# Mutating an antibody Fv against a streptococcal cell wall protein

The target is a cell wall protein from Streptococcus.

Target sequence: MNIPATGTFYFTRDTDIKKEPKEDLKPTFVFGKGDHVIYDKVLTADGRTWLSYMTMSGARRYVNIA

Starting heavy and light chains, each numbered sequentially: VH: EVQLVESGGGLVQPGGSLRLSCAASEITDDNPDMRWVRQAPGKGLEWVSDIYDADDTNYADSVKGRFSISRDNSKNTMYLQMSDLRAEDTAVYYCAREVLRNRQPEQVWGQGTTVTVSS VL: DIQMTQSPASLSASVGDRVTISCQASQDINRYLNWYQHKPGRAPKLLIFDSSRLQTGVPSRFSGSGSGTHFTLTISSLQPEDIATYYCLQVSSSTKTFGGGTKVEIK

The predicted pose of the binder on its target:
Amino acid sequence: MNIPATGTFYFTRDTDIKKEPKEDLKPTFVFGKGDHVIYDKVLTADGRTWLSYMTMSGARRYVNIA
Amino acid sequence: EVQLVESGGGLVQPGGSLRLSCAASEITDDNPDMRWVRQAPGKGLEWVSDIYDADDTNYADSVKGRFSISRDNSKNTMYLQMSDLRAEDTAVYYCAREVLRNRQPEQVWGQGTTVTVSS
Amino acid sequence: DIQMTQSPASLSASVGDRVTISCQASQDINRYLNWYQHKPGRAPKLLIFDSSRLQTGVPSRFSGSGSGTHFTLTISSLQPEDIATYYCLQVSSSTKTFGGGTKVEIK
Repeated sequence: MNIPATGTFYFTRDTDIKKEPKEDLKPTFVFGKGDHVIYDKVLTADGRTWLSYMTMSGARRYVNIA
Repeated sequence: EVQLVESGGGLVQPGGSLRLSCAASEITDDNPDMRWVRQAPGKGLEWVSDIYDADDTNYADSVKGRFSISRDNSKNTMYLQMSDLRAEDTAVYYCAREVLRNRQPEQVWGQGTTVTVSS
Repeated sequence: DIQMTQSPASLSASVGDRVTISCQASQDINRYLNWYQHKPGRAPKLLIFDSSRLQTGVPSRFSGSGSGTHFTLTISSLQPEDIATYYCLQVSSSTKTFGGGTKVEIK
């Protein structure tokens, strides 16, 4: 998957939101199928590709997309 | 609908301590982002502190080392422990909470509690 | 700390006027800016988050734009109930910072 460094991502499945880019963390919330996120960072961690964004409260969050 | 009620304000002498509470009418999630904001008389809004988790907190420089934010999820209540209070801490203190409705984040606010620091 | 400068500090406009309020950040904050309405004796109210996203229940006459360091809040047709002080808040850094506020009055 070739993902721009910043942009908008549209979810095709329910996707857990994590406080860190780690699969084995309890999610804080879930994006639903058809939701989107405007992200500002892409990273590889825990063998996965993650998008990162800031919440309205200024907390950093992570979603695994691959 | 989630409602927030602040309490614990009052008159206190400089150097004193006070604990503010912010109680929510219902639980909407396990780990909401929560915030204290204050407004001193004749001044604008000033951010005081955020809590995202028990050990994930942020403070304005003006209150670091003197104020401590915490919450007790079993009581749906956030706290602001204020110590070494100063005249410039005199303000109306508002709490705010992120809630989720229809999969959309919303922010709800309490009506404020007044802290007066005076000799 | 990131400093937020609002302008104007106050304005007077007529009902139905288009009102624009500006907020300038001392460094790049991406789109991580919120707008608040604050009326005397009431709690602040979130209008806009992520610079342009309208909070649920906020009238569509409010809109926001900008990214980086320059942001605007627009009221397309000022109403009597819009008399308030408006604040921007950057949430990009760990220490959040309000702008100084813009007081909006009706002529």

All structures and outcomes here are computed predictions, plausible but not verified by measurement.

## Candidate 1

Taken as a set, heavy D33→W and L100→I with light N34→L and V91→L appear to strongly disfavor predicted binding. In the starting design, heavy D33 forms a salt bridge with target R61, heavy L100 rests on target F29, light N34 hydrogen-bonds to the backbone of target M56, and light V91 fits against target S57 and G58. The variant cannot be placed reliably, but replacing two polar partners with hydrophobic groups is a plausible cost.

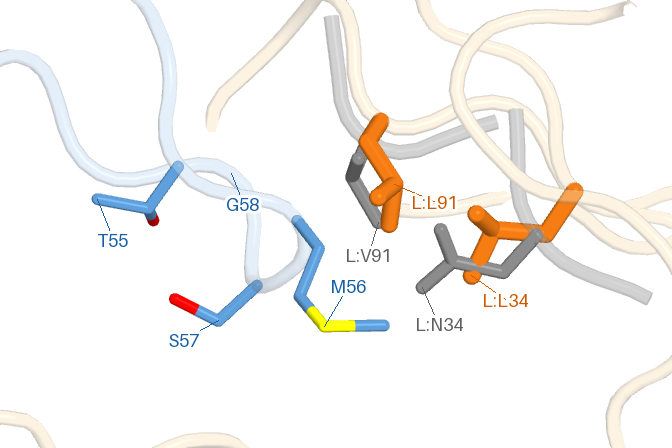
Light V91→L and N34→L near target T55 to G58, with old side chains gray, new ones orange and target residues blue. Here and below, any dashes link polar atoms that lie close in one sampled model; some don't hold up in repeat predictions, and the text doesn't count them.

## Candidate 2

The predicted effect of heavy M34→E and A54→D on binding is detrimental. Heavy position 34 makes no lasting target contact in either form. Heavy D54, unlike the alanine, reaches target K19, while heavy D53 switches its salt bridge from that lysine to target R61. The adjacent carboxylates may compete for one partner in this setting.

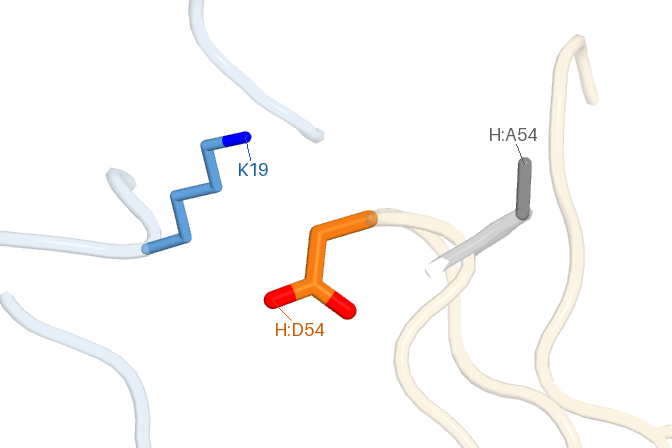
Heavy A54→D near target K19, with the old binder laid onto the new pose.

## Candidate 3

Heavy Y52→R and light N34→D modify the binder, and its expected affinity falls sharply. Heavy Y52 originally lies against target A59; the variant has no dependable pose. Aspartate lacks asparagine's amide donor and could not hydrogen-bond to a backbone carbonyl at target M56, which may contribute.

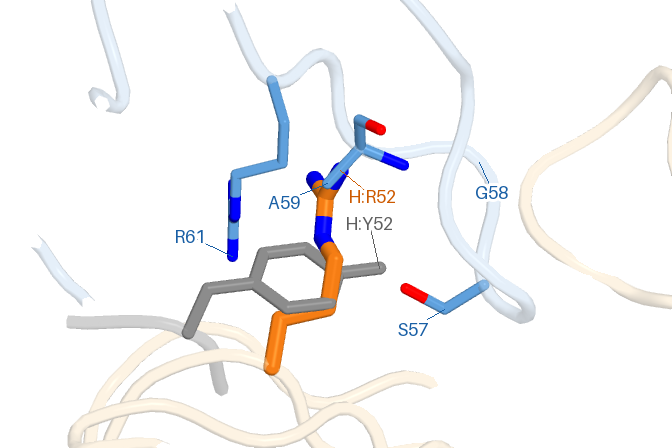
Heavy Y52→R near target S57, G58, A59 and R61.

## Candidate 4

For heavy Y52→Q with light V91→L, the binding prediction is unfavorable. Both positions keep their target neighbors, but heavy R35 and E98 lose their hydrogen bonds to target S57, while heavy D33 gains one. The longer leucine may disturb the fit around this loop, though the glutamine could also be responsible.

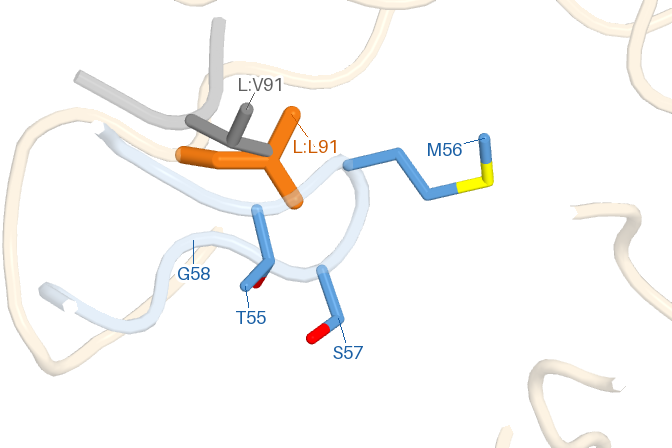
Light V91→L beside target T55 to G58.

## Candidate 5

The substitutions heavy D33→G and Y52→A with light R31→Q and R53→L greatly reduce predicted affinity. They remove the carboxylate paired with target R61, the ring on target A59 and the arginine lying along target I38. Light R53 originally only grazes the target. No trustworthy complex emerges, perhaps because so much support disappears at once.

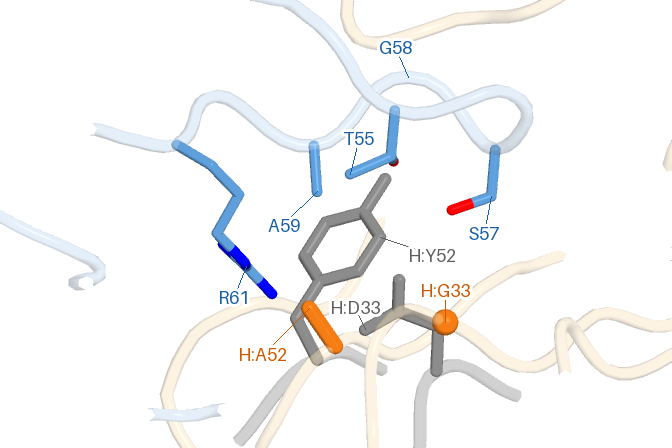
Heavy D33→G and Y52→A near target S57, A59 and R61.

## Candidate 6

The light R31→L and R53→N variant shows essentially unchanged computed binding, so the starting design remains the running best. Leucine keeps the packing against target I38 but loses the hydrogen bond to its backbone, and light N53 has no stable contact. New hydrogen bonds from heavy D33 to target S57 and from light K96 to the backbone of target G58 may compensate.

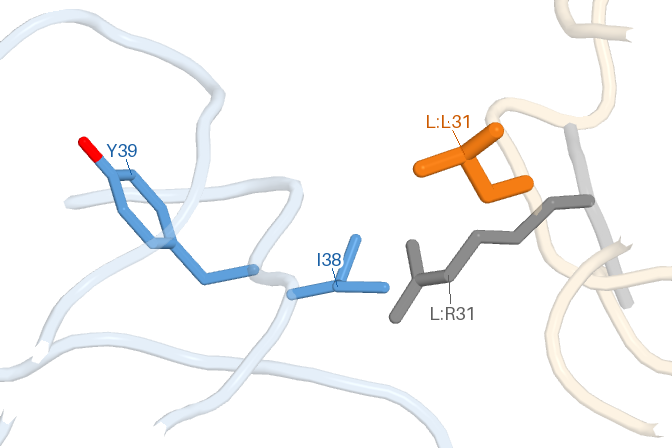
Light R31→L beside target I38 and Y39.

## Candidate 7

Taken together, heavy Y52→S and R103→N with light D50→N and S92→N appear to weaken modelled binding severely. The heavy mutations remove the ring against target A59 and the charge paired with target D35, while both light positions originally just brush target M54. With the new pose uncertain, the contacts cannot tell us which change matters.

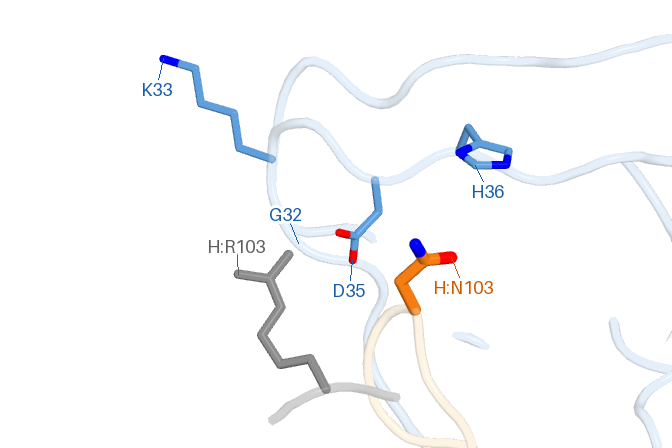
Heavy R103→N near target G32 and D35, with the variant laid onto the earlier design's pose.

## Candidate 8

The computed effect of heavy N31→R and E98→F on binding is roughly neutral, and neither is kept. Heavy position 31 gives up only a faint contact with target K19. Heavy F98 cannot make the glutamate's hydrogen bond to target S57, but it lies against target M56 and S57, and heavy D33 now bonds to the serine. Aromatic rings pair well with methionine, which may help balance the exchange.

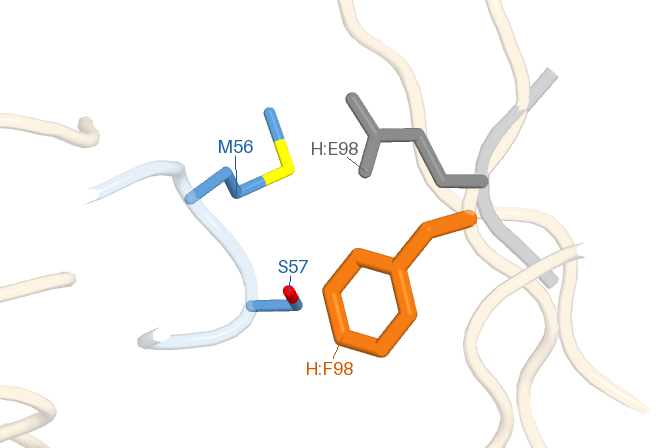
Heavy E98→F beside target M56 and S57.

## Candidate 9

With heavy R103→A and light S92→T, expected affinity holds about steady, and the running best stays. Alanine touches target D35 without the arginine's salt bridge, and light position 92 still only skims target M54. The bridge seems dispensable here, although a new hydrogen bond from heavy E98 to the backbone of target S57 may mask its loss.

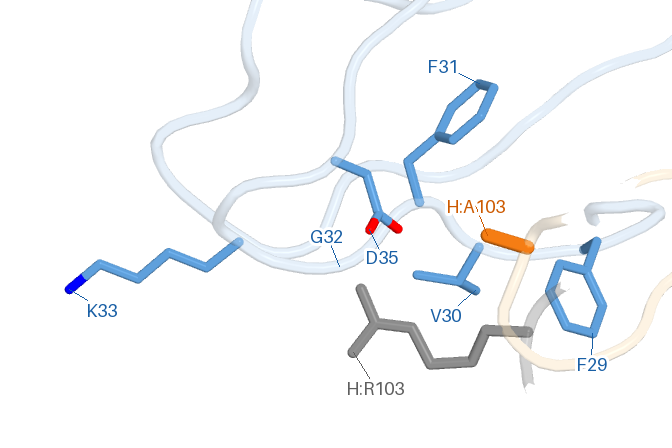
Heavy R103→A near target F29, G32 and D35.

## Candidate 10

For heavy D33→L and R103→N with light Y32→D and K96→H, the predicted effect on binding is highly unfavorable. The variant finds no reliable placement. It lacks the charges that pair with target R61 and D35, and it puts a carboxylate where light Y32 hydrogen-bonds to target D40, possibly causing repulsion. Light K96 has only marginal contacts to lose.

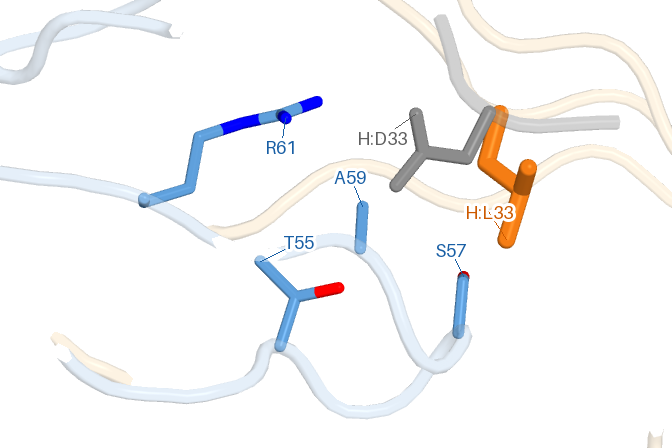
Heavy D33→L near target S57 and R61, with the variant laid onto the earlier design's pose.

## Candidate 11

The heavy L100→F and R103→T substitutions are about neutral for predicted affinity and are not carried forward. Phenylalanine sits against target F29 as leucine does, and threonine replaces the salt bridge to target D35 with a hydrogen bond. This patch seems to accept quite different side chains.

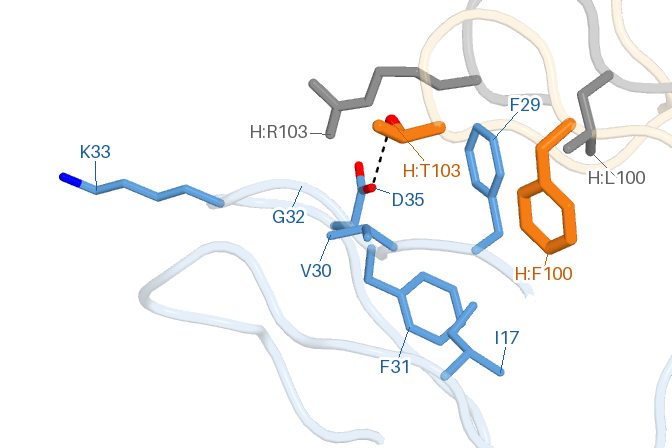
Heavy R103→T and L100→F near target F29, G32 and D35.

## Candidate 12

The heavy D33→S and light Y32→Q variant shows poorer modelled binding. The short, neutral serine loses the salt bridge and scarcely reaches target R61. Glutamine stays against target M54 but lets go of target D40, and light R31 stops packing against target I38. Either mutation could account for the decline.

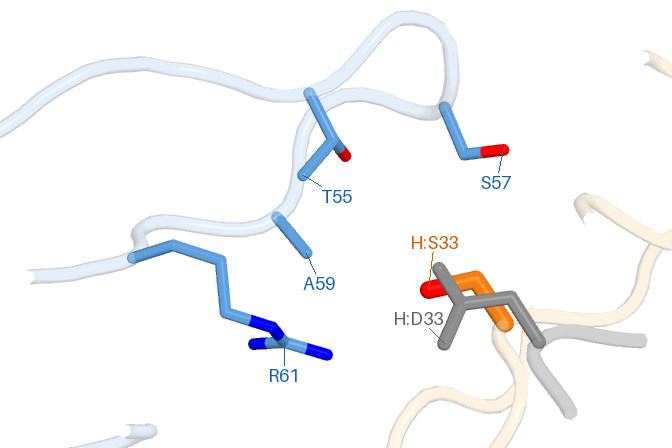
Heavy D33→S near target S57, A59 and R61.

## Candidate 13

As a pair, light Y32→F and V91→G appear to disfavor predicted binding. Phenylalanine keeps its contact with target M54 but has no hydroxyl to offer target D40. Glycine gives up the valine's fit against target S57 and G58. Alongside candidate 4, this suggests that valine is a suitable size, though neither test isolates it.

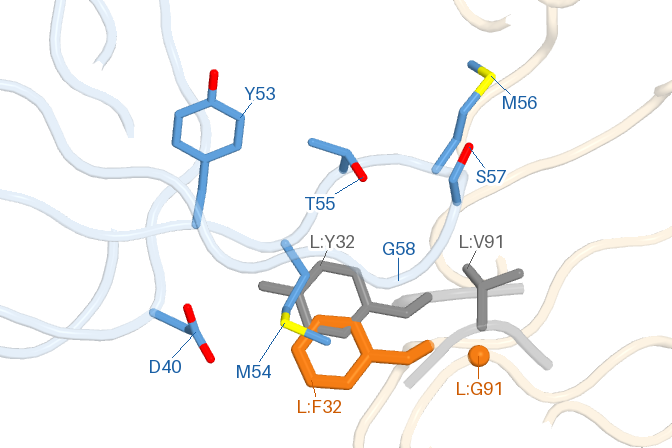
Light V91→G and Y32→F near target D40, M54, S57 and G58.

## Candidate 14

The predicted effect of heavy T57→I and L100→Q on binding is favorable, and this becomes the running best. Heavy position 57 has no consistent target contact before or after, and glutamine takes over the leucine's place on target F29. Heavy Y52 now touches target S57 and hydrogen-bonds to its backbone, while light V91 leaves that serine. A shift in seating may help, but the mutated residues' own contacts do not explain the gain.

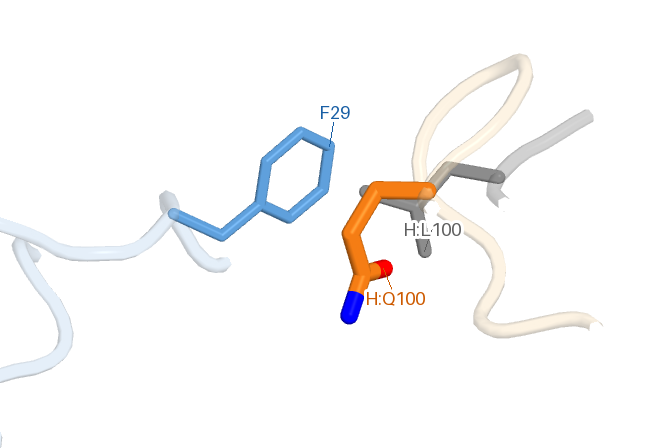
Heavy L100→Q beside target F29.

## Candidate 15

Heavy M34→E and light Y32→L modify that design, and its expected affinity rises, so both enter the running best. Leucine retains the packing on target M54 and drops the hydrogen bond to target D40, so losing that bond need not be what hurts candidates 12 and 13. Heavy E98 now reaches target F29, and heavy Q100 touches target V30 and hydrogen-bonds to its backbone. Heavy E34 has no lasting target contact and also occurs in the poorer candidate 2, leaving its role unclear.

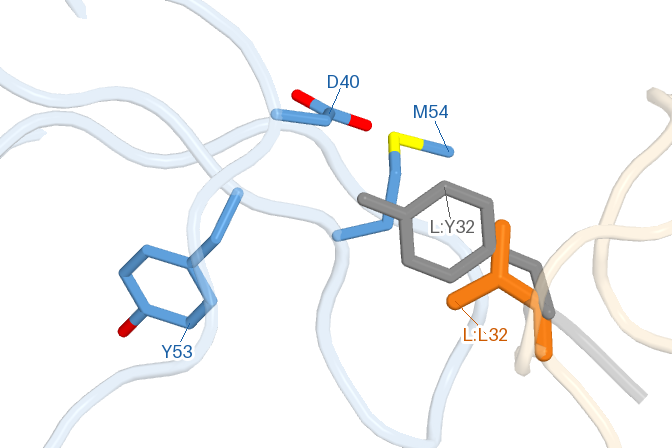
Light Y32→L near target D40, Y53 and M54.

## Candidate 16

For heavy D33→W, Q100→V, R103→M and E106→H, the binding prediction is strongly unfavorable. In the running best, the first three make polar contacts with target R61, V30 and D14 respectively, while heavy E106 only grazes target M56. The hydrophobic replacements are poorly suited to those contacts, which may be why no convincing pose is found.

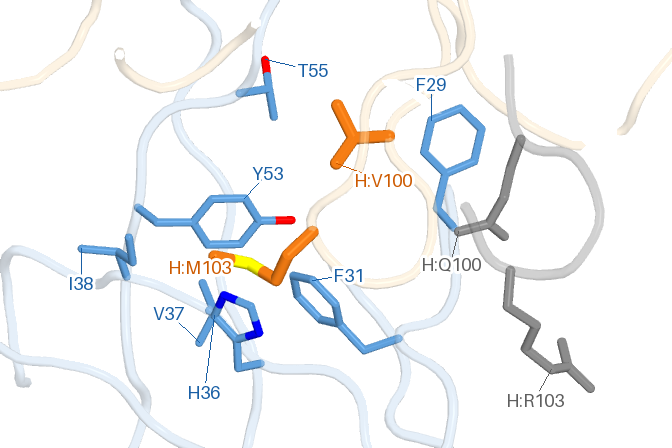
Heavy R103→M and Q100→V near target F29, F31 and H36, with the variant laid onto the earlier design's pose.

## Candidate 17

The substitutions heavy Y52→H, A54→D and Q107→E with light L32→Y enhance predicted affinity, and all are kept. The restored tyrosine lies against target I38, D40, Y53 and M54 and hydrogen-bonds to the target backbone at I38 and D40, a broader reach than leucine has. Heavy H52 preserves the packing on target S57 and A59 but loses the bond to the serine's backbone.

Heavy D54 and E107 make little or no direct contact. Elsewhere, heavy D53 gains a salt bridge with target K19, and heavy R35 moves its backbone partner from target S57 to M56. The tyrosine is an appealing explanation, but the credit belongs to the whole set.

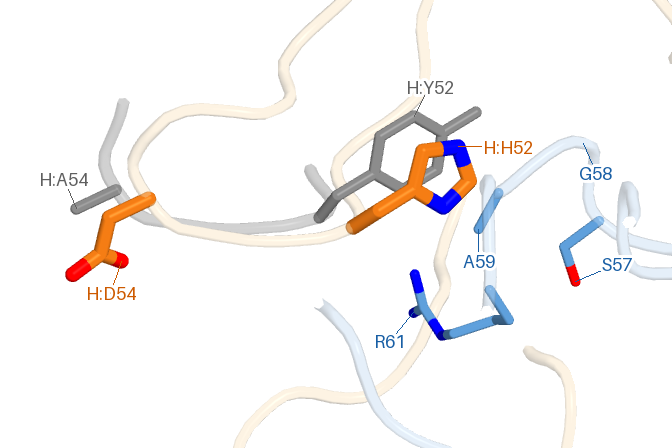
Heavy Y52→H and A54→D near target S57, G58, A59 and R61.

## What the predictions favor

Candidate 17 is the overall best, with far better predicted binding than the start. It carries heavy M34→E, Y52→H, A54→D, T57→I, L100→Q and Q107→E, and its light chain is back to the original.

Final sequences: VH: EVQLVESGGGLVQPGGSLRLSCAASEITDDNPDERWVRQAPGKGLEWVSDIHDDDDINYADSVKGRFSISRDNSKNTMYLQMSDLRAEDTAVYYCAREVQRNRQPEEVWGQGTTVTVSS VL: DIQMTQSPASLSASVGDRVTISCQASQDINRYLNWYQHKPGRAPKLLIFDSSRLQTGVPSRFSGSGSGTHFTLTISSLQPEDIATYYCLQVSSSTKTFGGGTKVEIK

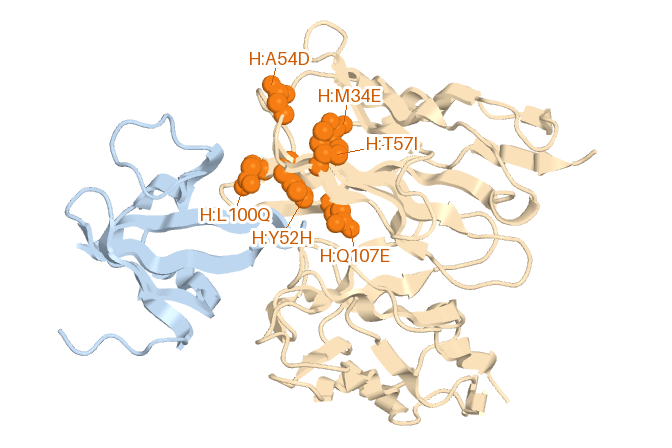
The whole final complex, with the target pale blue, the binder pale orange and side chains that differ from the start as orange spheres.

The predictions favor a binder that encloses the target stretch from M56 to A59. Heavy E98 and P105 and light L46 and F49 surround the methionine, while heavy R35 and light N34 hydrogen-bond to its backbone. A compact valine at light 91 suits target S57 and G58, and a ring at heavy 52, tyrosine or histidine, covers target A59.

Around this center, the modelled interface uses acids at heavy 33 and 53 to meet target R61 and K19. Light 32 packs against target M54, with leucine workable and tyrosine adding hydrogen bonds. Heavy 100 covers target F29 with leucine, phenylalanine or, in the best design, glutamine. Heavy 98 and 103 and light 31 tolerate some change in chemistry.

The changes to avoid are removing the acid at heavy 33, the amide at light 34 or the ring at heavy 52, and resizing light V91. Every candidate that does one of these is predicted to bind worse, although each also carries other mutations.